# Reading substitutions in a minibinder against CheW

The target is the chemotaxis protein CheW from Thioalkalivibrio, and the starting design is a helical minibinder of 63 residues.

Target sequence: MSEETREPSVESVIVQLDTGSILLPRSAFLEVTTRAGAVQTDHEHADIPWLEPTLIWQDVQVPVVNVHRLLYPEHPAEDAQRRFTRLLVMQAITQPDRLPFYALEVRGTPHPVRITPQNIYAVDEADASPWAWKVKASGVTSHLLRLDAIEDRLLELSQPEAV

Starting binder: MTRKELIKEVKKIESKLTGKSAMLYLMIPQHVIDKLNEGSDFKDILDTVIKITKDYKEKYLNN

Modelled complex:
């Protein structure tokens, strides 16, 4: 009856990109889907390489982040892996009344892992990304996404500032 | 204090602790999502995040 006083744990997933992988909590996404049901719309921010055309999901427009391009802006993804493209439909955590959902474009099916304080640590990198911590989690080097930073950037793009 | 201001203060605390607090970046989203799904108001969510961060730092990141 005292398992809740033991160490914390988070059921998480590791998901492949074109190169490398990301780590995020399982509860952060609602669904894994594809663009088969997506409607191509005008790309309002075509000058932002990591922002893909929006996804129509359950009758709402959902912004889509190409995670590889976000993390590796100098090394764009190759098209050879596009058939493995999956979209993780995320539940936003920062300002859900303004941005309730967004999607992460990844390559492949999420692999479940259970993370505790004993099986995760950050790996120092000279070129740390503003979007992710580089970690070793359950023996796998991966990028733990800074979901709040990604969401803040998406909010900035959807809400021009008053003069 | 507004929600944006409180979130900024939590982010400042996390950045000072570097990447060694990686577990927190999994715990915080999980707890926020749980609270949102429970219908908790913003104040309760933020109090939860502050408490989780403080308790974790004390138990696992102290020294």
């Amino acid at each position: 009856m005292s398992e809740e006083t033991r160490e914390p744990s988070v059921e998480s997933v590791i998901v492949q990109l074109d190169t490398g992988s990301i780590l995020l909590p399982r509860s952060a996404f609602l669904e894994v889907t594809t663009r088969a049901g997506a409607v191509q719309t005008d790309h309002e921010h075509a000058d932002i390489p990591w922002l893909e055309p929006t996804l129509i999901w359950q009758d709402v427009q959902v912004p889509v982040v190409n995670v590889h391009r976000l993390l590796y802006p100098e090394h764009p993804a190759e098209d050879a892996q596009r058939r493995f493209t999956r979209l993780l439909v995320m539940q936003a955590i920062t300002q859900p009344d303004r941005l309730p959902f967004y999607a992460l474009e990844v390559r492949g099916t999420p692999h479940p892992v259970r993370i505790t304080p004993q099986n995760i640590y950050a790996v120092d990198e000279a070129d740390a990304s503003p979007w992710a911590w580089k970690v070793k989690a359950s023996g796998v080097t991966s990028h733990l996404l800074r979901l709040d930073a990604i969401e803040d950037r998406l909010l900035e793009l959807s809400q021009p500032e008053a003069v | 204090m507004t929600r944006k201001e409180l979130i900024k203060e939590v982010k400042k605390i996390e950045s000072k602790l570097t990447g060694k607090s990686a577990m927190l970046y999994l715990m915080i989203p999980q707890h926020v999502i749980d609270k949102l799904n429970e219908g908790s108001d913003f104040k309760d969510i933020l109090d939860t995040v502050i408490k989780i961060t403080k308790d974790y730092k004390e138990k696992y990141l102290n020294n």

Nothing here is tested at the bench: all structures and all effects on binding are computed.

The binder meets CheW mainly through helix 2. Its A22, M23, Y25, L26 and M27 lie across a largely nonpolar surface that includes target V10, P25, I115, I120, W133 and L144, while binder I33 and N37 reach target I93 and Q91. From helix 1, R3 and K11 form salt bridges with target D97 and D152. From helix 3, Y56 and Y60 rest against target P117.

Each mutant is made from the running best and compared with it, beginning with this design.

## 1. D44T/K57R

What is the verdict on D44T/K57R?

Prediction: Neutral, with binding about the same. Both positions lie in binder helix 3, and neither touches CheW consistently before or after. Small gains appear elsewhere, including binder L17 against target A122 and W133, but bring no clear advantage. The starting design stays.

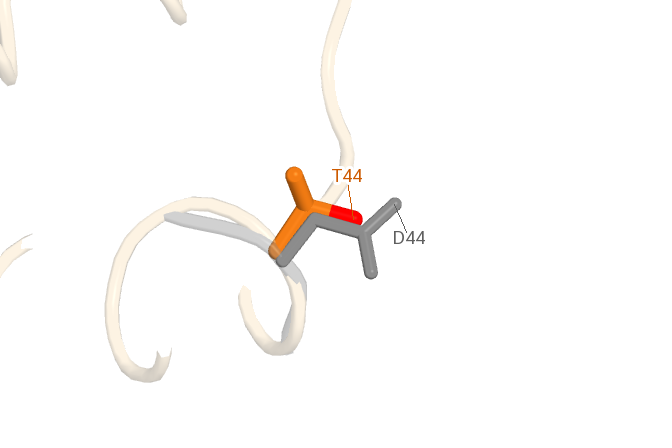
D44T, with the old side chain gray and the new one orange; target residues, blue in these close-ups, are too distant to appear here. Here and below, any dashes link polar atoms that lie close in one sampled model; only those that persist from model to model count as bonds in the text.

## 2. Y56V

Would Y56V make the binder better?

Prediction: Probably not; it looks far worse. In helix 3, the binder's tyrosine lies against target P117, a common pairing of aromatic ring and proline. With valine, no reliable placement on CheW emerges. The shorter, branched side chain may fail to reach the proline or support the helix less well.

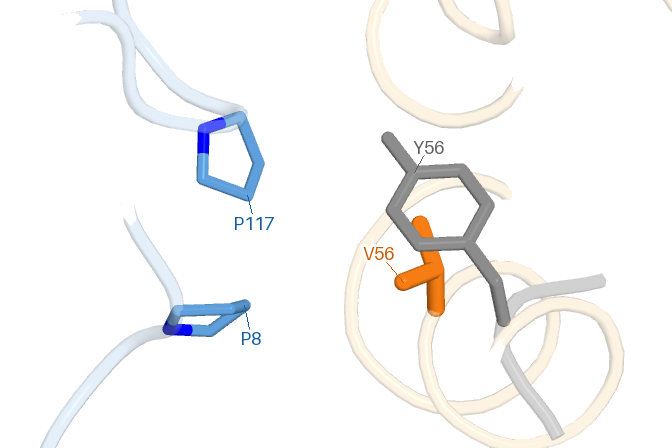
Y56V with target P8 and P117.

## 3. R3D/A22F

Is the R3D/A22F mutant a gain, a loss or neutral for binding?

Prediction: A large loss. In helix 1, aspartate gives up the arginine's salt bridge to target D97 and its contact with Q95. In helix 2, the alanine touches target I120, whereas phenylalanine also reaches Y121, A122, W133, V135 and L144. Binder Q30 loses target V10. Charge reversal, crowding by the ring or both could be responsible, but the broader contact does not rescue the pair.

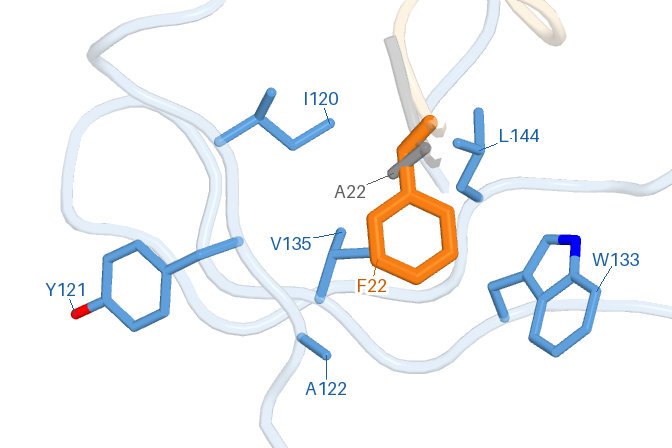
A22F among target I120, Y121, A122, W133, V135 and L144.

## 4. E14I

If E14I were adopted, would it be worth keeping?

Prediction: Yes, binding improves. The glutamate in binder helix 1 sits close to target D148, putting like charges together. Isoleucine rests against that same aspartate without a charge, so relief of repulsion is a likely explanation. The E14I mutant becomes the running best.

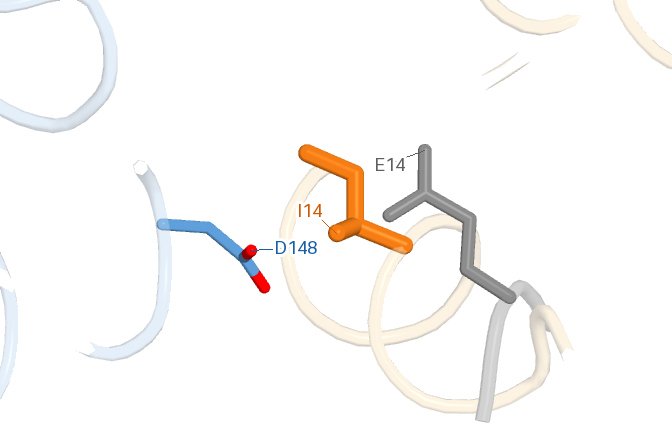
E14I beside target D148, with the old binder laid onto the new pose.

## 5. L26G

What does L26G mean for binding to CheW?

Prediction: Greatly reduced binding. This leucine projects from binder helix 2 into a nonpolar patch formed by target V10, L23, L24, P25, I115 and L144. The glycine mutant cannot be placed with confidence. Removing the side chain presumably leaves the patch unfilled, and glycine may also loosen the helix.

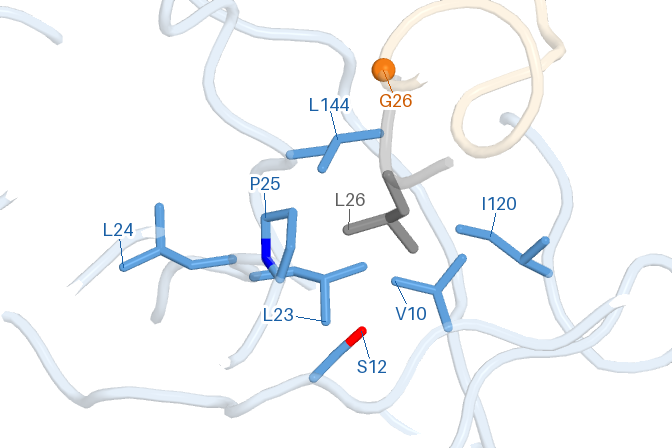
L26G with target V10, L23, L24, P25 and L144.

## 6. R3K/Y60H

How does R3K/Y60H rank against the running best?

Prediction: Below it. Lysine at binder position 3 preserves the salt bridge to target D97. In helix 3, histidine keeps the tyrosine's contact with target P117 but loses P8. The smaller ring is a plausible cause, although the two substitutions are not tested apart. Neither is kept.

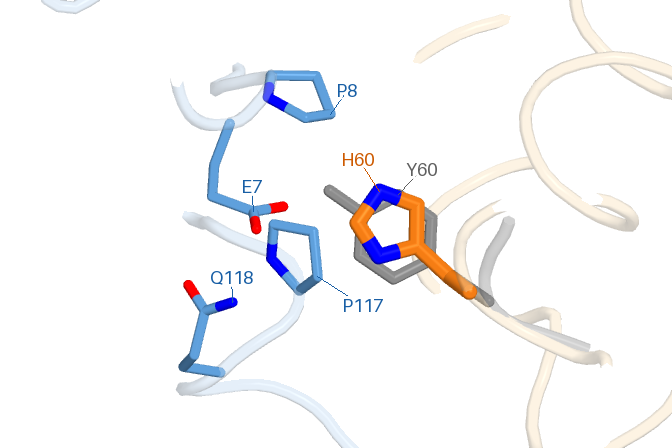
Y60H with target E7, P8, P117 and Q118.

## 7. N37K

What is the verdict on N37K?

Prediction: Neutral; binding hardly moves. The asparagine in binder helix 2 hydrogen-bonds to target Q91, while lysine only grazes target S27 and L30. Binder I33 and L36 now meet Q91, perhaps making up for the lost bond. The running best keeps N37.

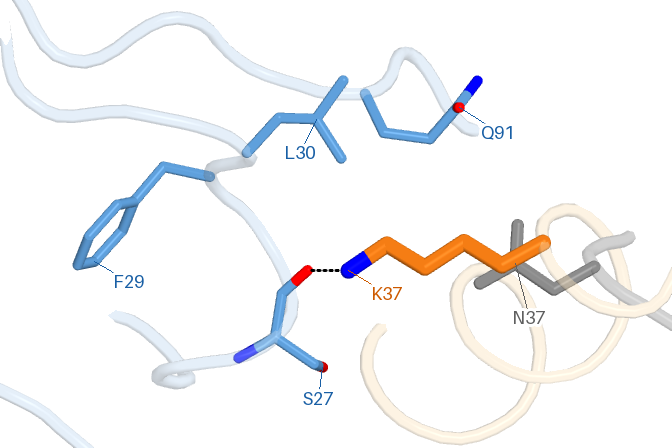
N37K with target S27, F29, L30 and Q91.

## 8. A22G/L26F

Would A22G/L26F make the binder better?

Prediction: Probably not; it looks much worse. In helix 2, glycine removes the methyl group that touches target I120, and phenylalanine puts a rigid ring where leucine fills the patch around target V10 and P25. No dependable pose results, so there are no new contacts to interpret, and this mutant alone cannot divide the blame.

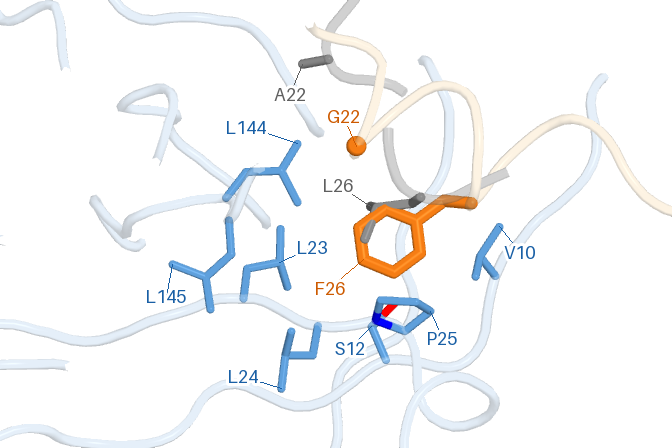
L26F and A22G with target V10, L23, L24, P25 and L144.

## 9. L26F

Is L26F on its own a gain, a loss or neutral?

Prediction: A large loss. The ring keeps most of the leucine's partners, adding target S12 and dropping I115. Its neighbours are disturbed: binder M27 loses target V10, binder I33 loses target A28, and binder Y25 switches its hydrogen bond from target W133 to D148. The ring seems to fit only by unsettling helix 2. L26F is thus enough for a large predicted loss without A22G.

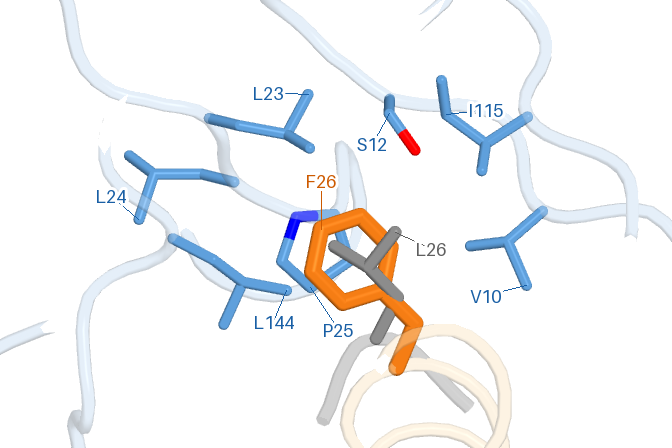
L26F with target V10, S12, L23, L24, P25, I115 and L144.

## 10. L26Y

Would L26Y be worth keeping?

Prediction: No, binding declines sharply. Tyrosine brings both a ring and a hydroxyl to the leucine's nonpolar site by target V10, P25 and L144, and the complex has no trustworthy arrangement. Together with glycine and phenylalanine, this suggests that the site needs filling, but with the shape of leucine.

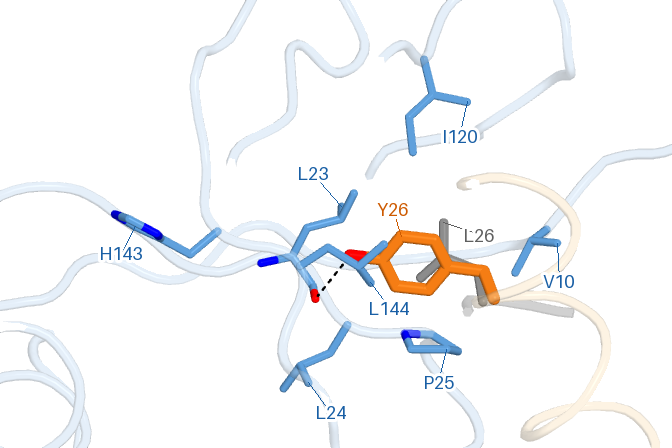
L26Y with target V10, L23, L24, P25 and L144.

## 11. Y56Q

What is the consequence of Y56Q for binding?

Prediction: Much weaker binding. Glutamine is longer than valine and suits a helix, yet it too leaves the binder without a reliable pose. Both lack the broad ring that tyrosine lays against target P117. That ring probably matters, whether for the contact itself or for holding binder helix 3 in place.

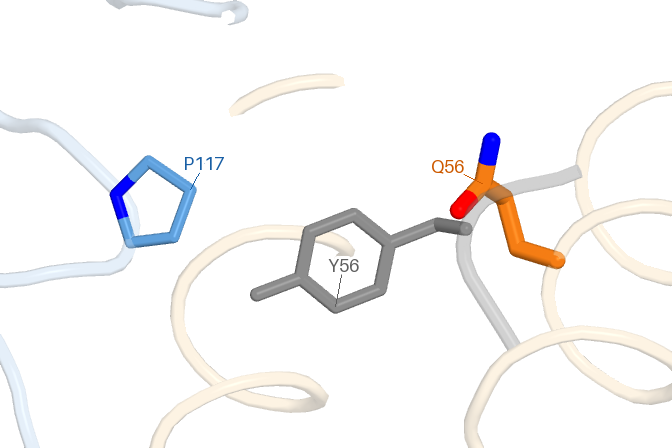
Y56Q beside target P117.

## 12. Q30R

Where does Q30R rank against the running best?

Prediction: Above it. The glutamine in binder helix 2 touches target V10. Arginine keeps that contact, adds target P25 and hydrogen-bonds to the backbone of target S9. Its long stem can cover nonpolar surface while its tip donates to a backbone carbonyl, which plausibly explains the gain. Binder I14 and A22 also pick up target W133 and Y121, respectively. The running best is now E14I/Q30R.

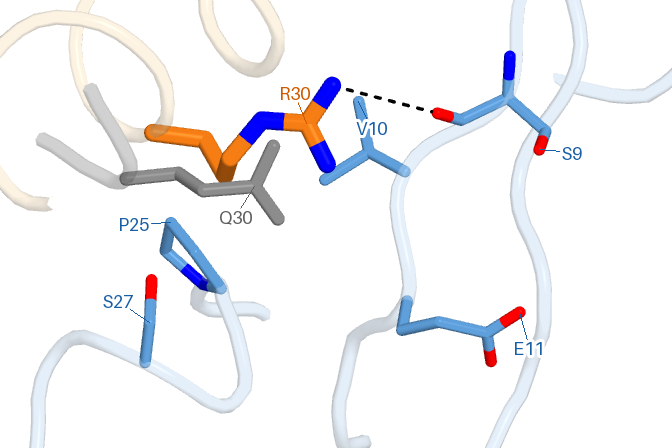
Q30R with target S9, V10, E11, P25 and S27.

## 13. Y60P

What is the verdict on Y60P?

Prediction: Strongly unfavourable. The tyrosine's contacts with target P8 and P117 vanish, and proline may also distort the end of binder helix 3. The binder shifts: its Y25 gains target R146 and D148, but its R3, I14 and A22 lose their contacts with target I93, W133 and Y121, respectively.

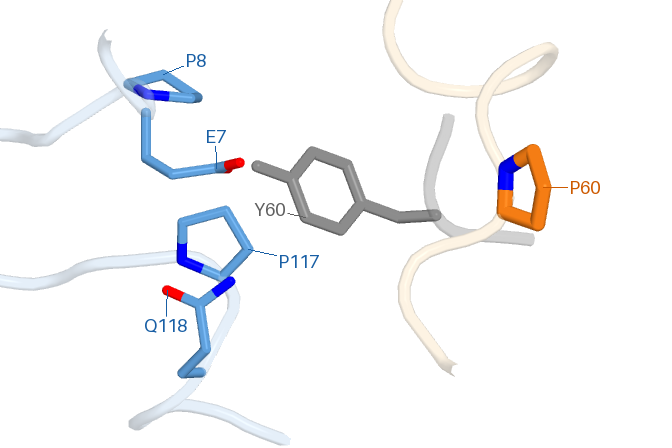
Y60P with target E7, P8, P117 and Q118.

## 14. M23R

Would M23R make the binder better?

Prediction: Probably not; it looks far worse. The flexible methionine in binder helix 2 nestles among target S9, V10, I115, T116, P117 and I120. With arginine, the binder finds no convincing position. A likely reason is the cost of burying a charge in this mostly nonpolar site.

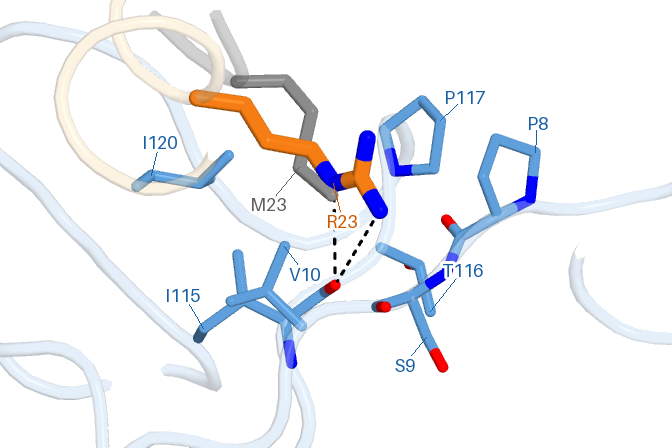
M23R with target S9, V10, I115, T116, P117 and I120.

## 15. I50K

Is I50K a gain, a loss or neutral?

Prediction: Neutral. Neither isoleucine nor lysine at this position in binder helix 3 makes lasting contact with CheW, which may be why a new charge is tolerated. The running best remains E14I/Q30R.

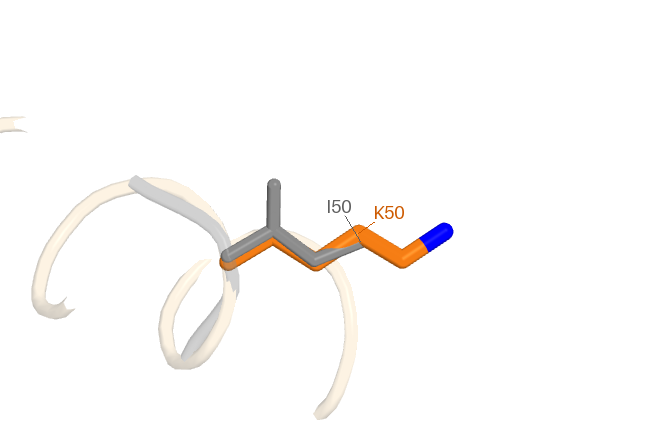
I50K, with no target residue near enough to draw.

## 16. L26W/R30K

Would L26W/R30K be worth keeping?

Prediction: No, binding falls steeply. In helix 2, tryptophan replaces the leucine that touches target V10, P25 and I115, and lysine replaces the arginine that bonds to the target S9 backbone. The resulting pose is too uncertain to read. The other aromatics at position 26 make tryptophan the likelier cause, but the effect of R30K is not isolated.

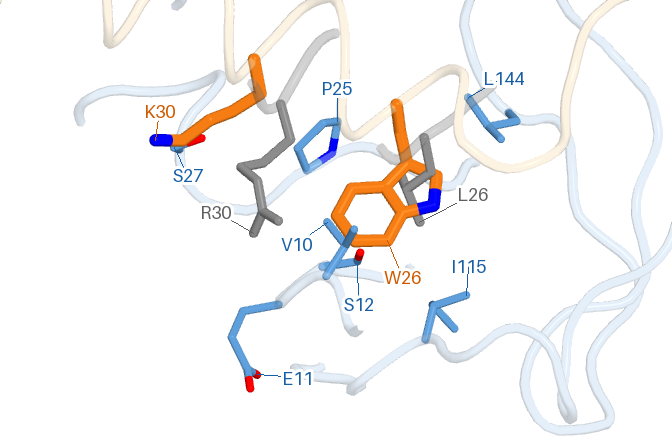
L26W and R30K with target V10, P25, S27 and I115, the mutant laid onto the earlier design's pose.

## 17. I14Y

What does I14Y mean for binding?

Prediction: Greatly reduced binding. In the running best, this helix 1 isoleucine touches target W133; tyrosine meets target I93 and D148 instead. Binder R3 loses target I93 and P96, and binder A22 loses target Y121, while binder I7, K20 and M23 find new partners. Since tyrosine is also uncharged, avoiding repulsion seems insufficient here: its bulk may disturb how helix 1 sits.

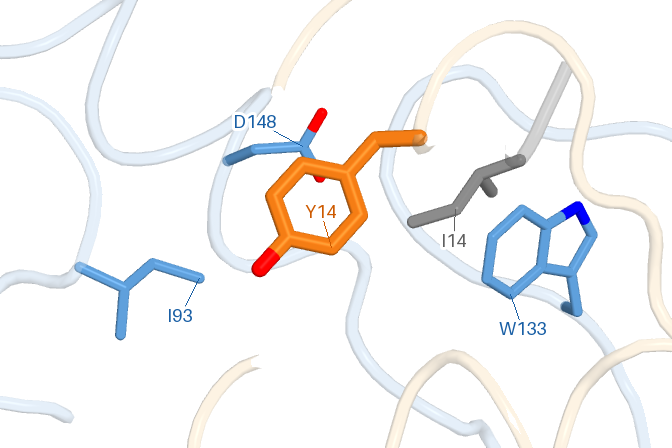
I14Y with target I93, W133 and D148.

## 18. L17M/P29E

How does L17M/P29E rank against the running best?

Prediction: Above it. Neither original residue holds a consistent contact in the running best. Methionine, in the loop after binder helix 1, now reaches target W133. Glutamate, in helix 2, lies against target P25 and L147 and hydrogen-bonds to the L147 backbone. Binder Y25 gains target R146 and its own bond to that backbone, binder I14 moves from target W133 to D148, and binder A22 loses target Y121. Replacing proline may also regularise the helix, but neither substitution can be credited alone. Both are kept.

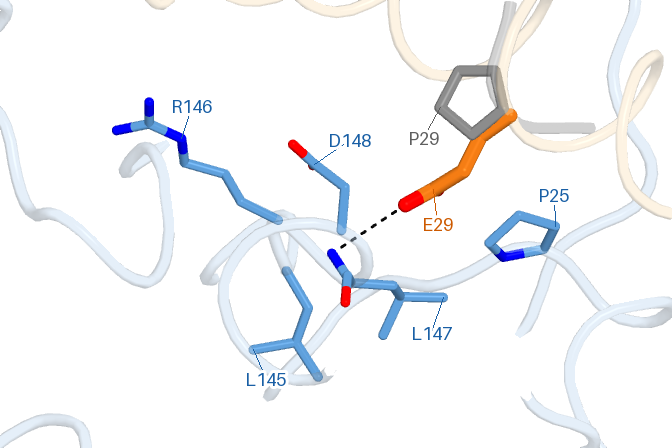
P29E with target P25, L145, R146, L147 and D148.

## The resulting design

The best design overall is E14I/L17M/P29E/Q30R. Its interface is modelled with confidence, and it is predicted to bind far better than the start.

Final binder: MTRKELIKEVKKIISKMTGKSAMLYLMIERHVIDKLNEGSDFKDILDTVIKITKDYKEKYLNN

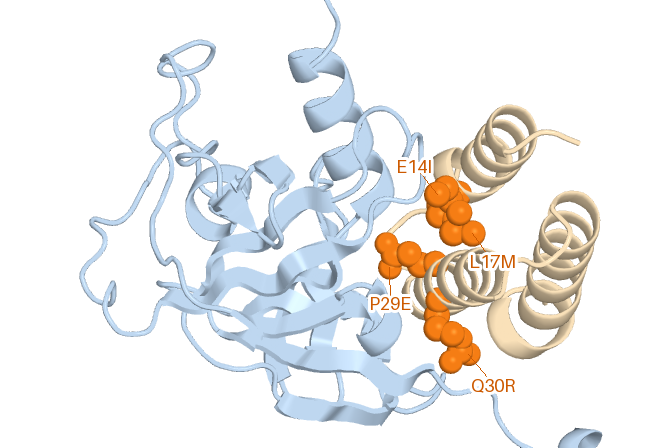
The final complex, with CheW pale blue, the binder pale orange and side chains that differ from the start as orange spheres.

## What CheW wants from a binder

The predictions favour a nonpolar centre on binder helix 2, with leucine at 26 against target V10, P25, I115 and L144, and methionine at 23 against target I115, P117 and I120. They also favour keeping tyrosines at binder positions 56 and 60 beside target P117.

Around that centre, they favour side chains that reach the target's backbone: arginine at binder position 30 for target S9, and glutamate at 29 for target L147, the latter supported only together with methionine at 17. Near target D148, binder position 14 does best with an uncharged side chain of moderate size, such as isoleucine. Binder positions 37, 44, 50 and 57 tolerate the substitutions tried, without benefit.

The models argue against glycine or aromatic rings at binder position 26, arginine at 23, loss of the ring at 56, proline at 60, and glutamate or tyrosine at 14. They also disfavour the R3D/A22F and R3K/Y60H pairs, though the share of each substitution remains unknown.